Researcher: The target is the killer toxin Kp4 domain-containing protein from sordariomyceta.

Target sequence: MHSNTAITILIALAGIGSVSAKGINCEGAAGCSFAGTGIAKKLQGYINSASDSTWFNNGQQIACANGICAFFQGTGGGWGSDAKRLAADIVGHGCGVCGSAPFYYPNPNDISTYGEMTFNAVGKDCGVCLCSDPNCSDP

Starting binder: MKIYEAIKKLLKALKEIIGQNISDEELKKAIDKVVKEKKLDLSDENLEIVKKHILEFKKLGKTNPFDYFFPQ

Backbone model:
Amino acid sequence: MHSNTAITILIALAGIGSVSAKGINCEGAAGCSFAGTGIAKKLQGYINSASDSTWFNNGQQIACANGICAFFQGTGGGWGSDAKRLAADIVGHGCGVCGSAPFYYPNPNDISTYGEMTFNAVGKDCGVCLCSDPNCSDP
Amino acid sequence: MKIYEAIKKLLKALKEIIGQNISDEELKKAIDKVVKEKKLDLSDENLEIVKKHILEFKKLGKTNPFDYFFPQ
Repeated sequence: MHSNTAITILIALAGIGSVSAKGINCEGAAGCSFAGTGIAKKLQGYINSASDSTWFNNGQQIACANGICAFFQGTGGGWGSDAKRLAADIVGHGCGVCGSAPFYYPNPNDISTYGEMTFNAVGKDCGVCLCSDPNCSDP
Repeated sequence: MKIYEAIKKLLKALKEIIGQNISDEELKKAIDKVVKEKKLDLSDENLEIVKKHILEFKKLGKTNPFDYFFPQ
């Protein structure tokens, strides 16, 4: 798929499919349409407050805002330093709410082998916080 | 989020209908009816966005509307 990011728009509207292992996308589930603006930057802010050495399991909610959470997907897990790096990549790509970055972005761009970090809609979030923060309310 | 709770209630009420051979027009009418009857807290703007996603879900032939909106 070439640089025409119409896929990003379609996925935000339809909530389907990741781009292949070519790079960062701003895709997400249909729930992403309701979160408002500035969510990706807000998540980055919470993630930046984590220790570089904190371990997050694959699928563990790292940070949440307005029903959107950051978590590793298709990985073996990752460190806080990985989460900070990948959050900056998603925000730097221009994603406003939801989006994903291959774990080893920019090379290799192989989500199917190494997975990704994603900002996406969840049915039950940890709050509006870094989820590991002891002051975070877990609903 | 209050809007996510309203969406979940709508999807629960419609889950048997969305994946079936129902016309787009009949599905829109069913959505409006459920929103009115259950007094779901959805603005006109958000309701239109919800309708578009439900119709796209149907067009794509997917089976789980909850995962379509909230995959985790």

Modeller: All structures and binding effects here are computed predictions, not experimental findings.

Researcher: Before I put p.Phe69Tyr on the order sheet, does it hurt predicted binding?

Modeller: Yes, predicted binding suffers badly. In the starting binder, Phe69 on helix 4 rests against target Ala30 and Phe34, and its backbone hydrogen-bonds to that of target Gly31. With tyrosine, the binder has no reliable placement. The added hydroxyl may be hard to accommodate against this nonpolar patch. The starting design remains our template, the best so far and the basis for the next swap.

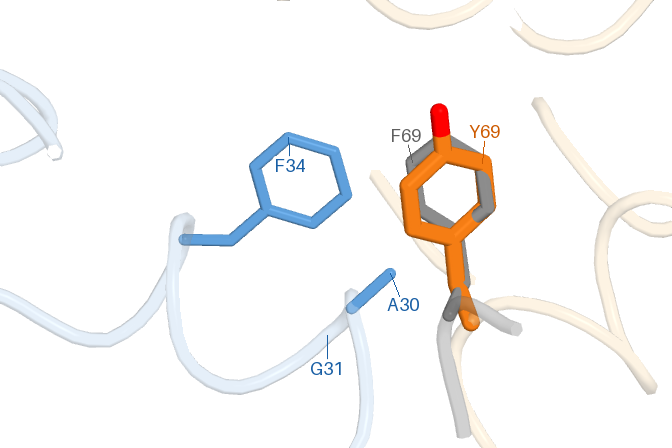
The p.Phe69Tyr swap, with the old side chain in gray, the new one in orange, and target Ala30, Gly31 and Phe34 in blue. Only one of the repeated predictions is pictured each time, with dashes for its possible hydrogen bonds; only those that persist from model to model count as bonds in the text.

Researcher: Imagine a mutant that differs from the template only by p.Lys8Gln. How would its affinity compare?

Modeller: Its predicted affinity is higher. Lys8, on binder helix 1, lies against target Gly123 and hydrogen-bonds to its backbone. Glutamine keeps the bond but loses the packing, so the contacts alone don't explain the gain. A neutral amide may cost less to draw out of water than a charged amine. Gln8 joins the template.

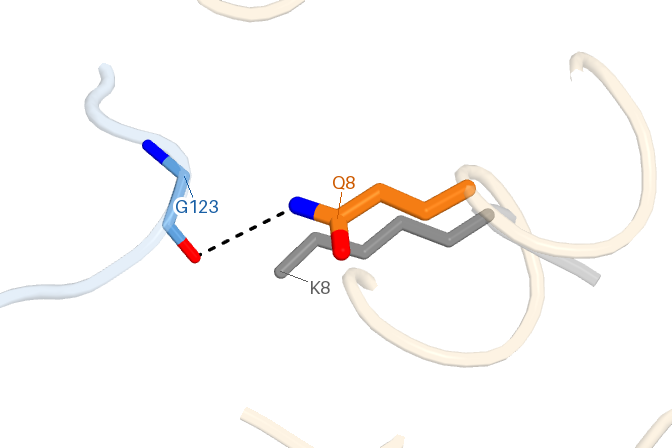
The p.Lys8Gln swap beside target Gly123.

Researcher: Does the p.Ile7Val mutant still hold onto the target as well as before?

Modeller: No, it is predicted to hold on far less well. Ile7, on binder helix 1, touches target Phe34, whereas the valine mutant cannot be positioned with confidence. Valine is one carbon smaller and may leave a gap beside that ring.

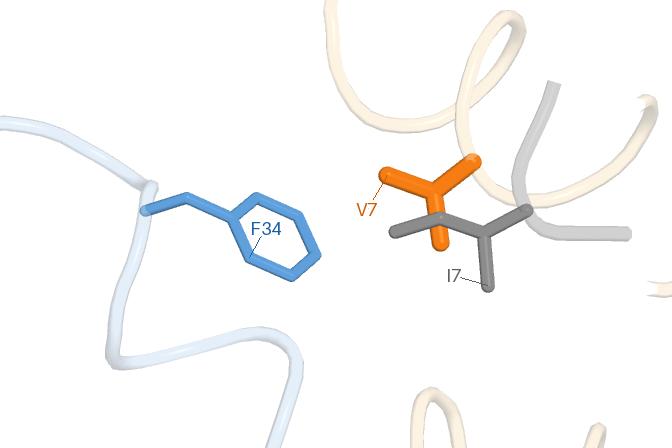
The p.Ile7Val swap with target Phe34.

Researcher: Does p.Met1Glu strengthen or weaken the complex?

Modeller: It weakens the modelled complex. Met1, in the binder's opening loop, leans on target Asn66, while glutamate finds no lasting partner. Binder Tyr4 also leaves target Gly31 and Phe34 for Gly123, and binder Lys2 gains a salt bridge to target Asp125 and contact with Pro139. Losing methionine's packing may contribute, but that is hard to separate from the rearrangement.

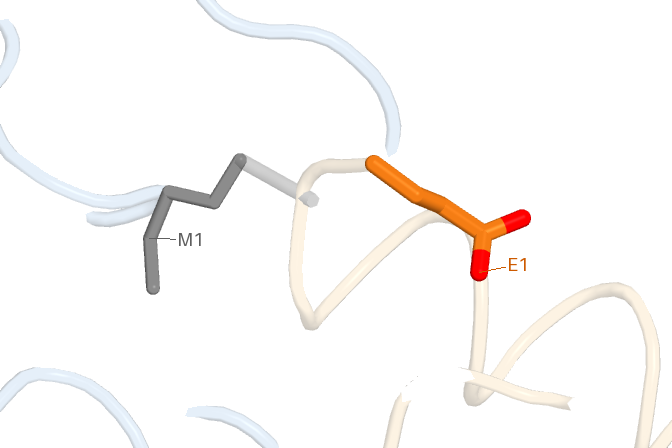
The p.Met1Glu swap, with the old binder laid onto the new pose and no target residue close enough to draw.

Researcher: Before I order p.Pro71Met, is it expected to hurt binding?

Modeller: No, it's essentially neutral in the prediction. Pro71, in the binder's tail, touches target Ala29. Methionine instead reaches target Phe71 and Asn120 and makes a backbone-to-backbone hydrogen bond with Ala121. However, binder Gln8 loses its bond to target Gly123, and binder Gln72 lets go of target Gly59 and Phe71. The gains and losses appear to cancel, and the template keeps proline.

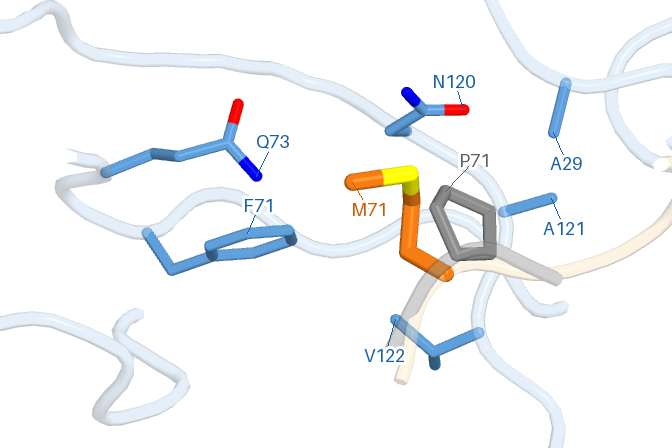
The p.Pro71Met swap among target residues including Ala29, Phe71, Asn120 and Ala121.

Researcher: Suppose the only change is p.Phe69Leu. How would affinity compare with the template's?

Modeller: Computed affinity is much lower. Leucine preserves the contact with target Ala30 and the backbone bond to Gly31, but no longer reaches Phe34. Binder Tyr4 shifts from target Gly31 and Phe34 to Gly123 and Lys124, and binder Lys2 pairs with target Asp125. I infer that being hydrophobic is not enough at position 69, and that the ring's reach and flat shape matter.

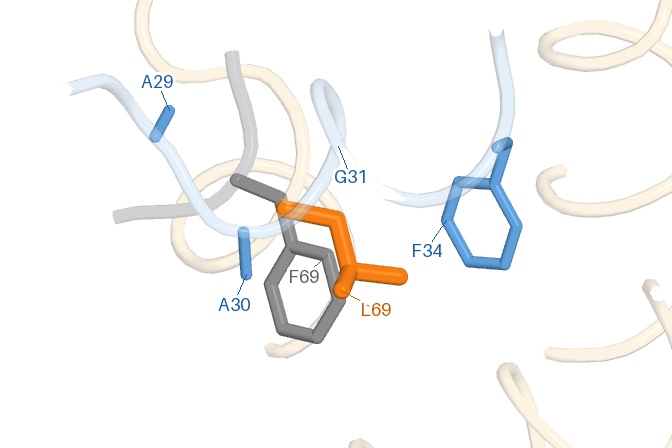
The p.Phe69Leu swap with target Ala29, Ala30, Gly31 and Phe34.

Researcher: With p.Ile7Trp, does the binder hold on as well as before?

Modeller: No, its predicted hold is far weaker. Where isoleucine sits against target Phe34, tryptophan yields no trustworthy arrangement of the complex. Its large ring system may crowd the site. Since the smaller valine also fares badly, binder position 7 seems to need a close fit.

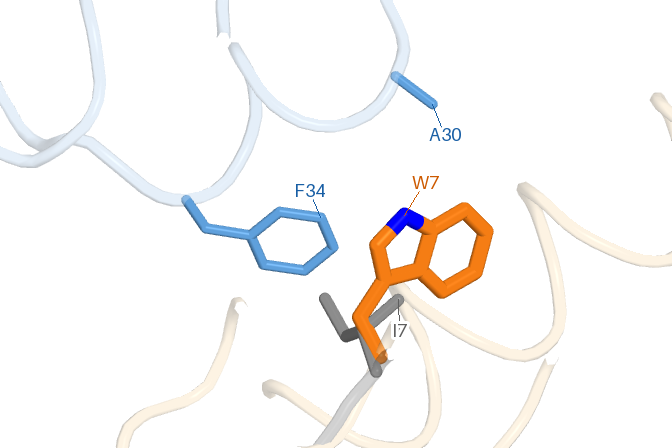
The p.Ile7Trp mutant laid onto the earlier design's pose, with target Ala30 and Phe34.

Researcher: Would p.Phe69Trp make the complex stronger or weaker?

Modeller: Much weaker, by prediction. Phenylalanine's fit against target Ala30, Gly31 and Phe34 gives way to an uncertain placement, so there are no new contacts to interpret. Tryptophan and tyrosine are both aromatic, but both add bulk and a polar group, which this spot apparently tolerates poorly.

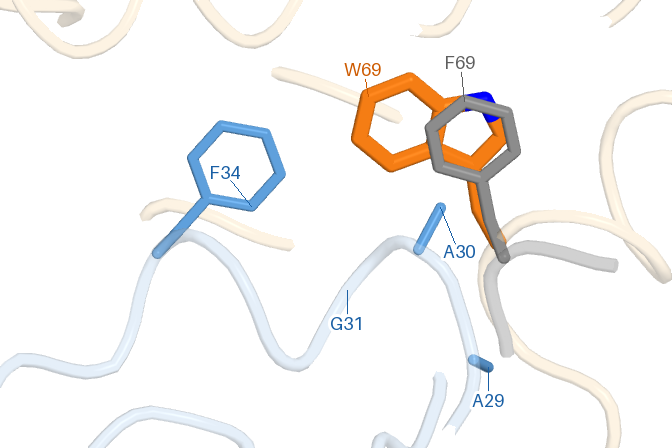
The p.Phe69Trp swap with target Ala29, Ala30, Gly31 and Phe34.

Researcher: If I put p.Gln8Ser on the order sheet, should I expect binding to suffer?

Modeller: Yes, predicted binding drops sharply. Binder Gln8 hydrogen-bonds to the backbone of target Gly123, while serine makes no consistent contact. A backbone bond from binder Gln72 to the same glycine also disappears. Serine can donate a hydrogen bond, but it is probably too short to span this gap.

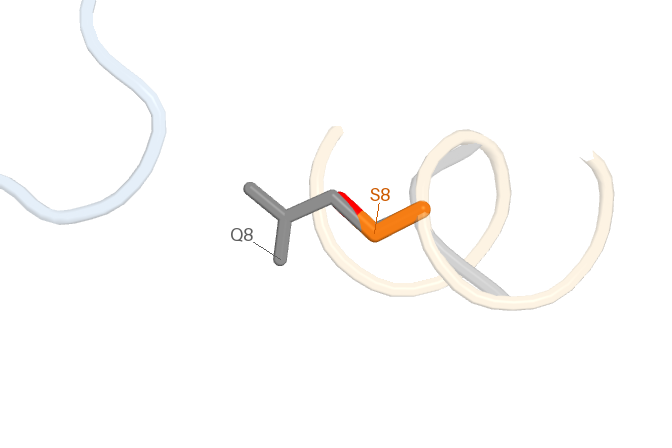
The p.Gln8Ser swap, with the old binder laid onto the new pose and no target residue near enough to show.

Researcher: Picture the template with just p.Ile49Leu. Where would its affinity stand?

Modeller: Higher, according to the prediction. Ile49, on binder helix 3, contacts target Phe34. Leucine keeps that contact and adds target Ser33, although binder Tyr4 comes away from Phe34. Moving the branch point outward may let the same nonpolar volume sit better on the target helix. Leu49 is carried forward with Gln8.

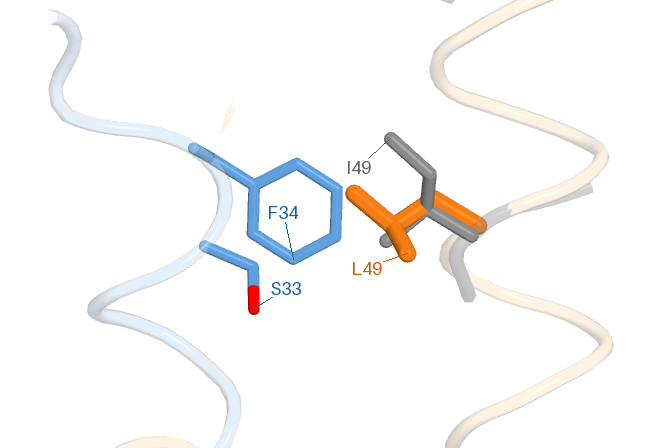
The p.Ile49Leu swap beside target Ser33 and Phe34.

Researcher: Does the p.Gln8Leu mutant grip the target as well as this template does?

Modeller: No, its modelled grip is weaker. Leucine lies against target Gly123, but its side chain cannot make glutamine's hydrogen bond. Binder Phe70 picks up a contact with target Gly31. The loss is milder than with serine, suggesting that packing partly substitutes for the bond.

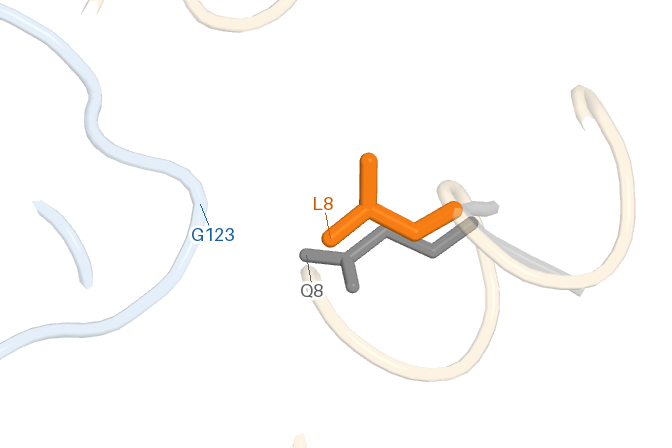
The p.Gln8Leu swap with target Gly123.

Researcher: Does p.Gln8Glu strengthen or weaken the complex?

Modeller: It greatly weakens the predicted complex. Glutamate has nearly glutamine's shape, yet loses the bond to target Gly123 and keeps no stable contact. If the partner is a backbone carbonyl, that makes sense: lysine and glutamine can donate to it, while a carboxylate cannot. Elsewhere, binder Tyr4 moves from target Gly31 to Gly123, binder Leu49 leaves target Ser33, and binder Lys2 forms salt bridges with target Asp125 and Asp138.

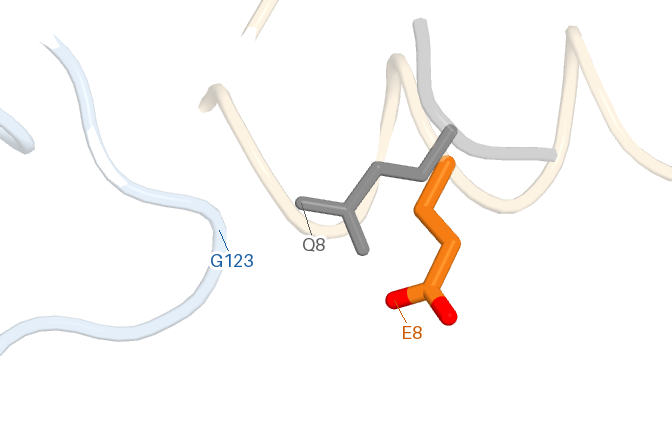
The p.Gln8Glu swap with target Gly123.

Researcher: Before p.Tyr4Lys goes on the order sheet, does it harm predicted binding?

Modeller: Yes, the predicted loss is large. In the template, Tyr4 on helix 1 hydrogen-bonds to the backbone of target Gly31 and nestles against Gly31, Gly67 and Ala121. Lysine instead bonds to the backbones of target Val122 and Gly123 and forms a salt bridge with Asp125. Binder Phe70 gains target Gly31, while binder Leu49 loses target Ser33. The new polar links must compete with water and probably cannot repay the lost ring packing.

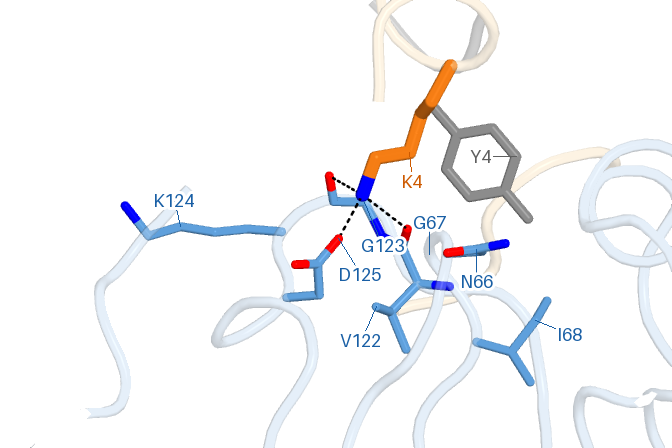
The p.Tyr4Lys swap among target residues including Gly67, Val122, Gly123 and Asp125.

Researcher: Imagine p.Ile7Leu as the sole difference from the template. How would affinity compare?

Modeller: Predicted affinity is far lower. Leucine touches target Phe34, as isoleucine does. Binder Tyr4 and Phe70 gain contacts with target Phe34 and Ala121, respectively, while binder Leu49 loses target Ser33. Those changes don't account for so large a drop. Taken with valine and tryptophan, it suggests that both the size and the branching of isoleucine matter.

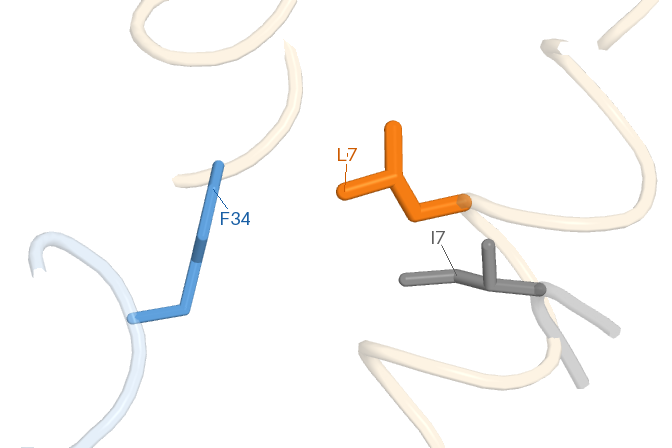
The p.Ile7Leu swap beside target Phe34.

Researcher: Does the p.Gln72Met mutant still hold on as well?

Modeller: No, it is expected to hold less well. Gln72, the binder's last residue, rests on target Phe71 and Val122 and hydrogen-bonds to the backbone of Gly59. Methionine touches the same residues but lacks that bond, which is the likely cost.

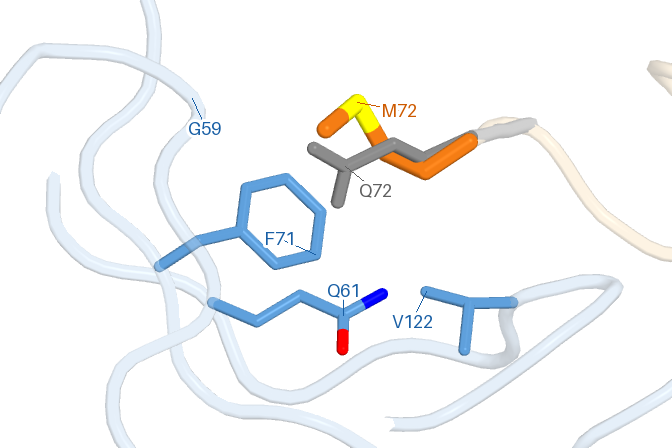
The p.Gln72Met swap with target Gly59, Gln61, Phe71 and Val122.

Researcher: Is the complex strengthened or weakened by p.Tyr68Phe?

Modeller: It is predicted to be strengthened. On binder helix 4, either residue contacts target Ala30 and shares a backbone hydrogen bond with it. The differences lie elsewhere: binder Lys2 gains a salt bridge to target Asp138, binder Tyr4 trades target Gly31 for Gly123 and Lys124, and binder Leu49 leaves target Ser33. Similar shifts occur in poorer mutants, so they don't explain the gain. Removing the hydroxyl may suit nonpolar surroundings. Phe68 enters the template.

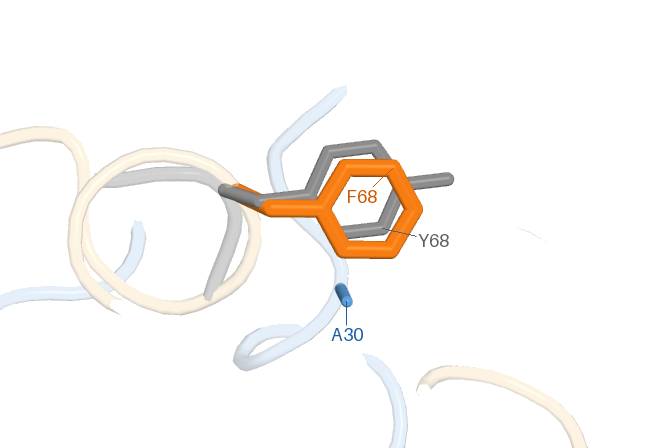
The p.Tyr68Phe swap beside target Ala30.

Researcher: Which design comes out best overall?

Modeller: The one combining p.Lys8Gln, p.Ile49Leu and p.Tyr68Phe. It is predicted to be far better than the start, and its interface is modelled with confidence.

Final binder: MKIYEAIQKLLKALKEIIGQNISDEELKKAIDKVVKEKKLDLSDENLELVKKHILEFKKLGKTNPFDFFFPQ

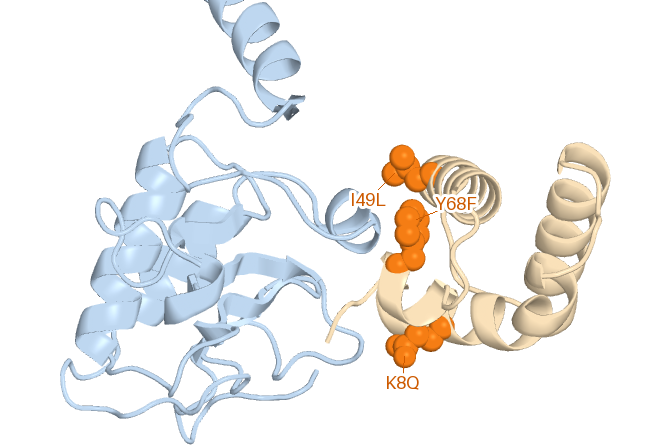
The whole final complex, with the target in pale blue, the binder in pale orange, and the changed side chains Gln8, Leu49 and Phe68 as orange spheres.

Researcher: What does this target want from a binder?

Modeller: The predictions favor a closely fitted, mostly nonpolar pocket around target Phe34, formed by binder Ile3, Ile7, Asn46, Leu49, Val50, His53 and Phe69. They prefer leucine at 49, isoleucine at 7 and phenylalanine at 69, and even conservative swaps at the latter two are costly. Next to that pocket, binder positions 68 and 69 make backbone bonds to target Ala30 and Gly31, with phenylalanine favored over tyrosine at both.

Around this core, they favor side chains that can hydrogen-bond to the target's backbone: glutamine at 8 for target Gly123 and glutamine at 72 for target Gly59. They argue against a short, acidic or purely nonpolar residue at 8, methionine at 72, glutamate in place of Met1, and lysine in place of the aromatic Tyr4. Salt bridges to target Asp125 and Asp138 appear in both better and poorer designs, so the predictions give no reason to sacrifice fitted packing or a backbone bond to gain one.